# Designing a minibinder against the DDX46 helicase domain

The target is the helicase C-terminal domain of zebrafish DDX46, a probable ATP-dependent RNA helicase. Its site spans helical residues, including K46, M49 and D73, and loops carrying S52, P54, A78, C79 and R80. An 85-residue minibinder meets this surface with two helices.

Target sequence: DVEQHVIVIEEEKKFLKLLEILGHYQEKGSVIIFVDKQEHADGLLKDLMKASYPCMSLHGGIDQYDRDSIINDFKNGACRLLVATSVAARGLDVKQLILVVNYSCPNHYEDYVHRAGRTGRAGNKGYAYTFITEGQARYSGDILKALELSGSSVPAELEQLW

Starting binder: GELSEEEKEEILKELIISFLLVLERLLKEFEKALKEVIEESEEEEEEGESEEEIEEKIKKLAKSFINSFGRSFKWYLKEAKEQLQ

The predicted pose of the binder on its target:
Amino acid sequence: DVEQHVIVIEEEKKFLKLLEILGHYQEKGSVIIFVDKQEHADGLLKDLMKASYPCMSLHGGIDQYDRDSIINDFKNGACRLLVATSVAARGLDVKQLILVVNYSCPNHYEDYVHRAGRTGRAGNKGYAYTFITEGQARYSGDILKALELSGSSVPAELEQLW
Amino acid sequence: GELSEEEKEEILKELIISFLLVLERLLKEFEKALKEVIEESEEEEEEGESEEEIEEKIKKLAKSFINSFGRSFKWYLKEAKEQLQ
């Protein structure tokens, strides 16, 4: 059971909106933030650390030993905020993931479903937030499809972007 | 370009404050995780090896928080070197 939110937003406003969202959820559980590229993961990590949010990043540039260590520490709650690419997070199974943030807009239906499905497991309530810019209108149809198929309401801003 | 000594001091001050705040949050997360381990062990009836199992969980958790502190410290060292020269 996943409560899904989609926010039409400009790139330069995404970080402050992320901090607003984190303020609501960080005390409640572990959070994964999805980005599309390795360098975007490292850049967002820098911004979060400078805002005093302890976090880790997981992407293709992380060697296997460090990857296993990061995953273990995330799972046991030692650091509950992870910035990851979709590929690097495949197979990650975290018991109490409360929030997924698609900081980079997923580019098709299956990617969206895969990311959002990381939360709301085992009868627990989960939350997913997706950022999409006006320049990304071509992806709005797949996100709208995912919302409709899951029985979630479709925000007017997303329909207008489509 | 080139940073003045005043600008370098302000950057260092901001990084130290940010690091201390990151550490405070990690300690709060460690405390929360530790309480969960202890509460789970108190709910179990006594079994012959429960104290050893609890100690092992605590050691593993402590190692994970030490790892997290180390990652944060290394990150702030790297950031300081990059911003100050």
């Amino acid at each position: 059971d996943v409560e899904q939110h989609v926010i039409v937003i400009e790139e330069e406003k995404k970080f402050l909106k992320l901090l607003e969202i984190l303020g609501h959820y960080q005390e409640k559980g572990s959070v994964i933030i999805f980005v599309d590229k390795q360098e975007h993961a490292d850049g967002l990590l820098k911004d979060l650390m400078k805002a005093s949010y302890p976090c880790m990043s997981l992407h293709g540039g992380i060697d296997q030993y460090d990857r296993d260590s990061i995953i273990n520490d995330f799972k046991n709650g030692a650091c509950r905020l992870l910035v990851a690419t979709s590929v690097a997070a495949r197979g990650l199974d975290v018991k109490q993931l409360i929030l997924v943030v698609n900081y980079s807009c997923p580019n098709h239906y299956e990617d969206y479903v895969h990311r959002a499905g990381r939360t709301g497991r085992a009868g627990n309530k989960g939350y997913a937030y997706t950022f999409i810019t006006e320049g990304q209108a071509r992806y709005s149809g797949d996100i709208l499809k995912a919302l409709e198929l899951s029985g979630s309401s479709v925000p007017a801003e997303l329909e207008q972007l489509w | 370009g080139e940073l003045s000594e005043e600008e370098k001091e302000e950057i260092l001050k901001e990084l130290i404050i940010s690091f201390l705040l990151v550490l405070e949050r990690l300690l709060k997360e460690f405390e929360k995780a530790l309480k969960e381990v202890i509460e789970e062990s108190e709910e179990e009836e006594e079994e012959g090896e429960s104290e050893e199992e609890i100690e092992e969980k605590i050691k593993k958790l402590a190692k994970s928080f030490i790892n997290s502190f180390g990652r944060s410290f290394k990150w702030y060292l790297k950031e300081a070197k990059e911003q100050l020269q």

Nothing here is measured; every structure and outcome is a computed prediction. Each round applies mutations to the current lead, the best design so far.

## Helix 2 and its neighbours on helix 1

Q: Compare the A33H, S68H, E79Q variant with the starting binder: which is predicted to bind more tightly?

A: The starting binder, by far. Its A33 grazes target N76, S68 lies loosely beside D73, A78 and C79, and E79 forms a salt bridge with K46. The variant cannot be placed reliably. Crowding by histidine or loss of the charge pair may contribute.

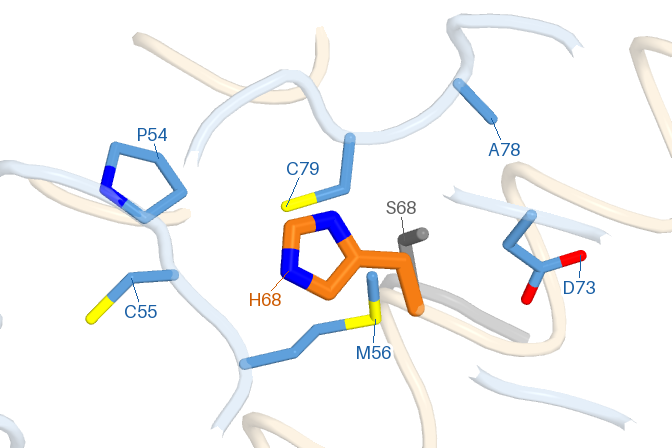
S68H near target D73, A78 and C79, with the old side chain gray, the new one orange and target residues blue. The close-ups each come from a single predicted structure, whose polar contacts are dashed; a bond that most other predictions lack is treated as absent in the text.

Q: Imagine adding only K60S and W75F to the current lead. How would predicted affinity compare?

A: It is higher. Binder K60 only brushes target N76, whereas serine hydrogen-bonds to it. On helix 2, F75 keeps tryptophan's contacts with K46 and M49 and adds L45, so the smaller ring may sit better on this nonpolar patch. Binder N67 also gains a hydrogen bond to D73, while E29 loses one to the R80 backbone. Both mutations carry forward, with neither singled out.

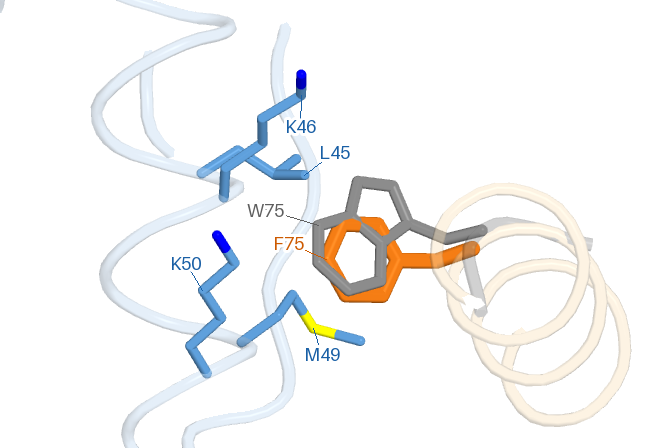
W75F beside target L45, K46, M49 and K50.

Q: Is the E29R, E36F, E79I variant a stronger or weaker predicted binder than the current lead?

A: Much weaker. On helix 1, binder E29 lies near target R80; arginine pairs with E27 but brings a positive charge close to R80. F36 loses glutamate's faint contacts. I79 rests against K46 but gives up a salt bridge, here with K50. Removing acids from beside basic target residues plausibly hurts.

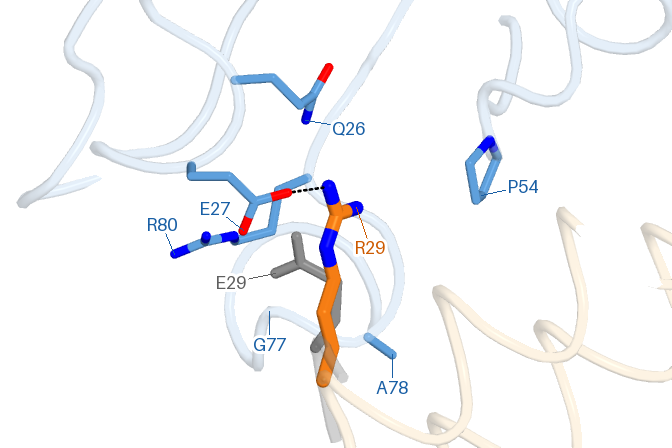
E29R among target Q26, E27 and R80.

Q: Better, worse or a tie: what is the prediction for N67Y, R71V and Y76I?

A: Far worse, with no dependable bound arrangement. In the current lead, N67 hydrogen-bonds to target D73, while R71 bridges to D73, bonds to S69 and lies along M56 and I70. Y76 covers M49 and bonds to its backbone. Valine and isoleucine cannot supply those polar interactions, although the blame cannot be divided.

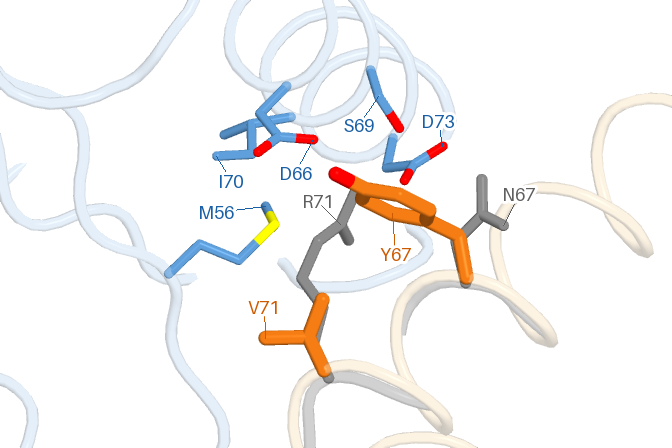
R71V and N67Y, laid onto the earlier design's pose, near target S69, I70 and D73.

## Facing the target's loops

Q: Do R25K and S68V improve predicted recognition of the target?

A: Yes, recognition improves. On helix 1, K25 keeps arginine's contact with target P54, loses Y53, and engages S52, including a backbone hydrogen bond. On helix 2, V68 settles against A78 and C79, which serine scarcely reaches. A compact hydrophobic group seems to suit these small neighbours. Both mutations join the current lead.

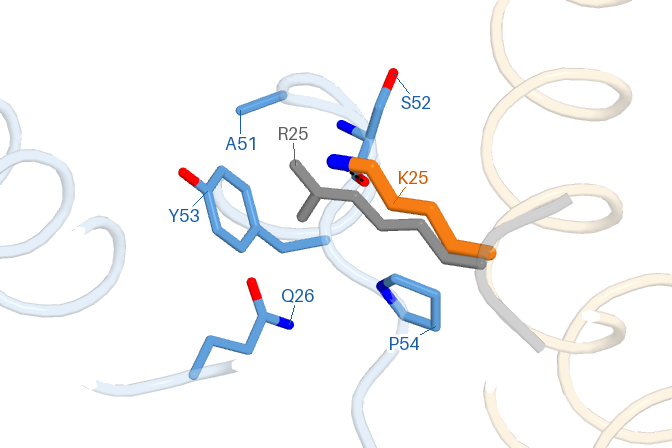
R25K beside target S52, Y53 and P54.

Q: Do E36D, V68L and Y76R raise, lower or preserve predicted binding?

A: They lower it sharply, and the model finds no convincing complex. The mutations disturb binder E36's salt bridge with target R80, V68's fit against A78 and C79, and Y76's hold on M49. Leucine may be too large at 68, as histidine may be, but neither is tested alone.

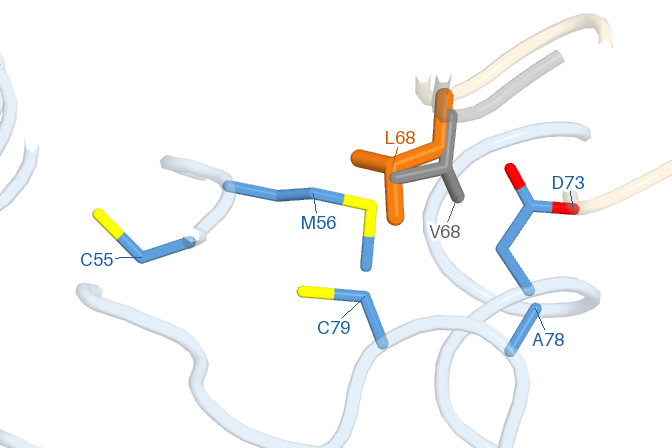
V68L near target D73, A78 and C79.

Q: Which is expected to bind more tightly, the current lead or its L21I, K63N variant?

A: Neither; they look equivalent, so the current lead stays. I21 makes fuller contact with target S52 than leucine does, and binder S18 gains a hydrogen bond there. Position 63 has no lasting contact either way. Losses elsewhere, including binder V22 against M49 and N67's bond to D73, may offset the gains.

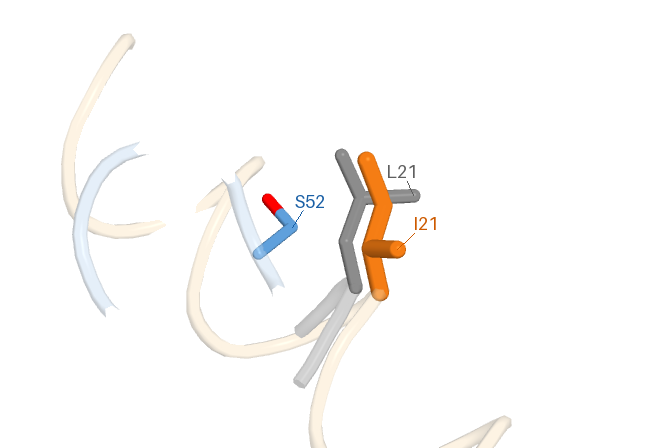
L21I beside target S52.

Q: Suppose the only changes are V22T and E29K. What happens to predicted affinity?

A: It falls. Binder V22 lies against target M49 and P54, while the more polar threonine retains only P54. K29 trades glutamate's salt bridge with R80 for one with E27. Either change could be costly, and new hydrogen bonds from binder S18 do not rescue the variant.

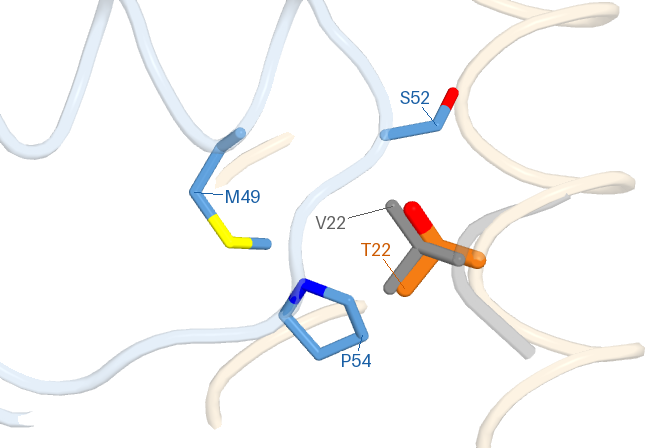
V22T near target M49, S52 and P54.

Q: Is the E29D, K32D variant stronger or weaker in predicted binding?

A: About on par, and it is not adopted. D29 touches target R80 without glutamate's salt bridge. D32 loses lysine's hydrogen bond to the E27 backbone but removes a positive charge near R80. Relief of that repulsion may balance the losses, which include hydrogen bonds from binder S60 and N67.

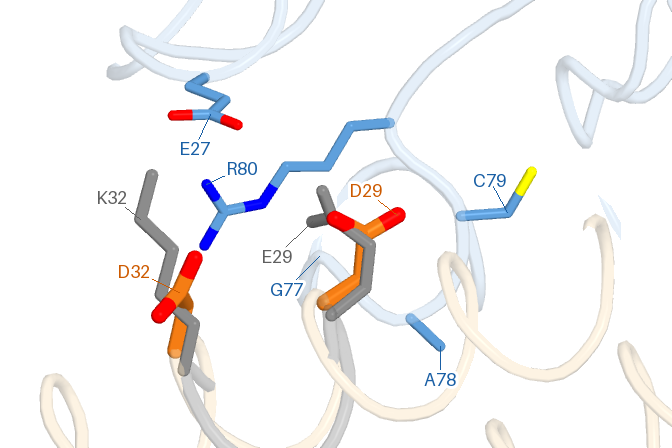
E29D and K32D near target E27 and R80.

Q: Would you call the prediction for K25R with K32Q better, worse or a tie?

A: A tie, leaving the current lead in place. R25 keeps lysine's contacts with target S52 and P54 and adds Y53. Q32 gives up both the E27 backbone bond and the like-charge encounter with R80. Either long basic side chain appears acceptable at 25.

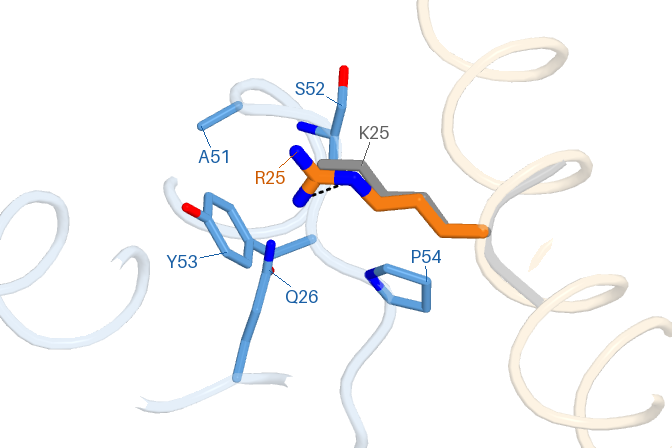
K25R alongside target S52, Y53 and P54.

## Around target D73, N76 and R80

Q: Do L61F and E79S give better predicted recognition?

A: No, recognition worsens. On helix 2, L61 rests against target N76, whereas phenylalanine meets A78 instead. S79 is short and uncharged, and loses both glutamate's close contact and its salt bridge with K46. That loss is a plausible cause, though the bulkier ring may share the blame.

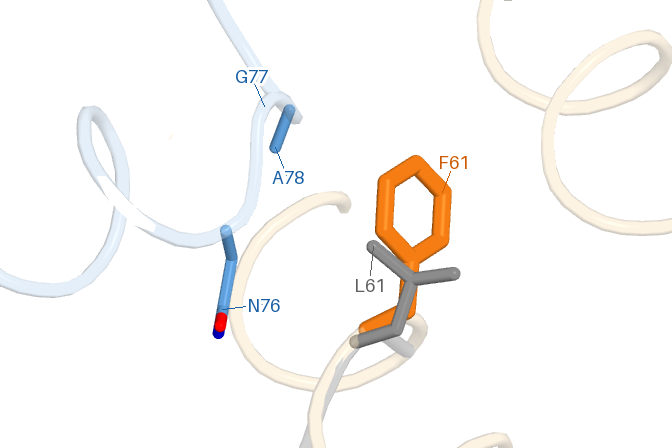
L61F near target N76, G77 and A78.

Q: Is predicted binding raised, lowered or preserved by E36N, L61Y and R71K?

A: It is lowered. N36 loses the salt bridge with target R80, while Y61 keeps leucine's contact with N76. K71 only skims S69, I70 and D73, all of which arginine engages. Charge alone seems insufficient at 71, where arginine offers greater reach and a broad hydrogen-bonding group.

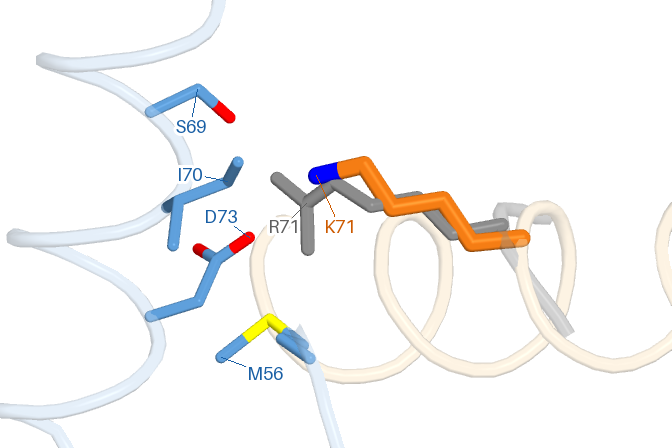
R71K near target S69, I70 and D73.

Q: Set the E36Q, V68G variant beside the current lead: which has the tighter predicted binding?

A: The current lead. Q36 no longer pairs with target R80, and G68 has no side chain to meet A78 and C79. Binder R71 also shifts its contact from I70 to M56, and S60 lets go of N76. Glycine probably leaves a gap and may loosen helix 2.

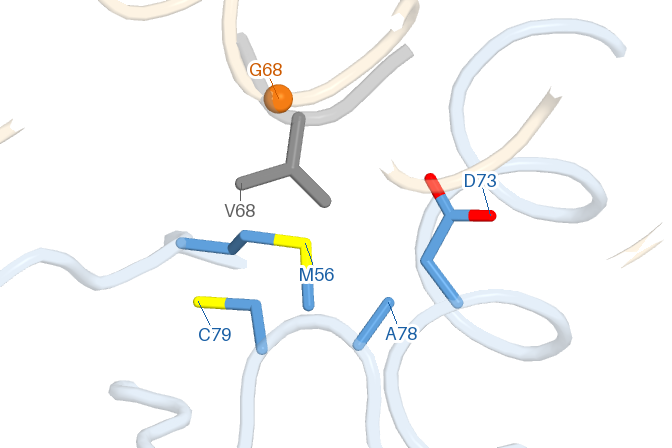
V68G near target D73, A78 and C79.

## Along helix 1 and across to helix 2

Q: With just K25R and I38L, how would the computed affinity compare?

A: It is roughly unchanged, and the current lead stands. R25 reproduces lysine's contacts with target S52 and P54, and position 38 stays out of the interface. Arginine's return again makes little difference, suggesting that S68V matters more than R25K in their shared round.

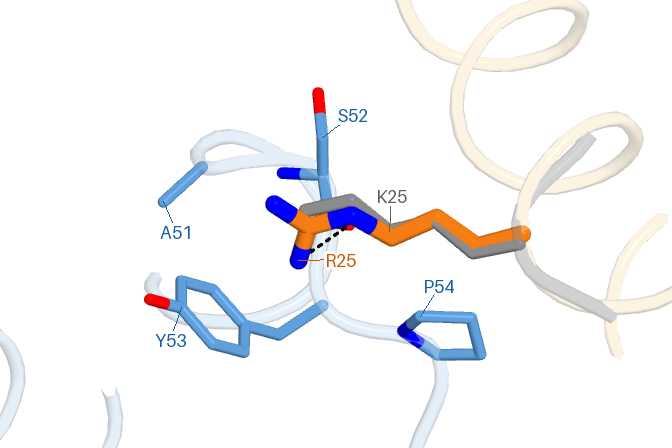
K25R next to target S52 and P54.

Q: Is the L21I, E36K, L61A variant predicted to be a stronger or weaker binder?

A: Stronger, and all three mutations are kept. I21 sits more closely against target S52, but K36 abandons the R80 salt bridge and A61 loses contact with N76. Elsewhere, binder S18 bonds to S52, N67 bonds to S69 and K32 pairs with E27, while V22 releases M49 and S60 releases N76.

The contacts do not clearly explain the gain. L21I also appears in a tie, so less bulk at 61 or altered charge at 36 may matter. The E36 salt bridge is evidently dispensable here, which weakens it as an explanation for earlier losses.

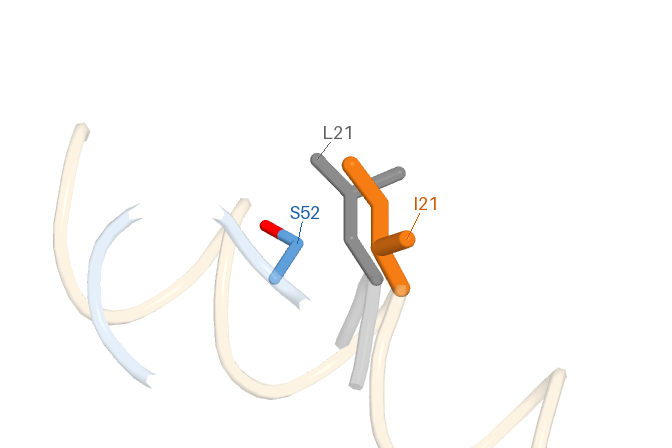
L21I against target S52.

## What this target wants

The best design carries L21I, R25K, E36K, K60S, L61A, S68V and W75F. It is predicted to bind far better than the starting binder, with a confidently modelled interface.

Final binder: GELSEEEKEEILKELIISFLIVLEKLLKEFEKALKKVIEESEEEEEEGESEEEIEEKIKSAAKSFINVFGRSFKFYLKEAKEQLQ

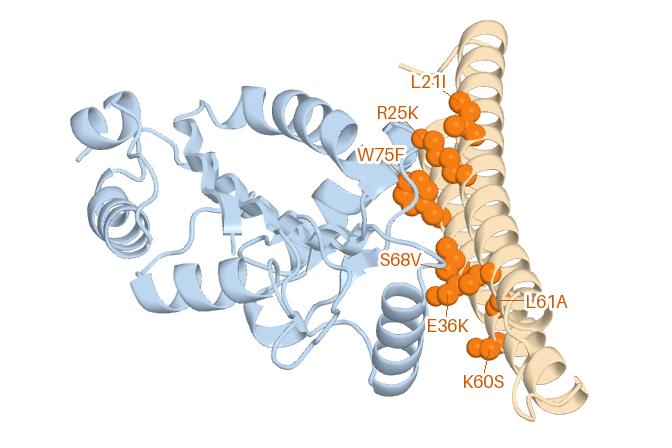
The whole final complex, target pale blue and binder pale orange, with side chains that differ from the start as orange spheres.

Because mutations arrive in groups, preferences at single positions are inferences. On helix 2, the predictions favor valine at 68 against target A78 and C79, arginine at 71 reaching D73, and polar S64 and N67 nearby. Around target M49 and K46, they favor phenylalanine at 75, tyrosine at 76 and glutamate at 79.

On helix 1, they favor nonpolar residues at 21, 22 and 26 against target S52 and P54, lysine or arginine at 25 bonding to the S52 backbone, and an acid at 29 facing R80. Positions 32 and 36 need no particular contact.

The changes to avoid are those seen only in designs with poorer predicted binding: a positive charge at 29, an aromatic ring at 61, glycine or a bulky residue at 68, and replacement of R71, Y76 or E79.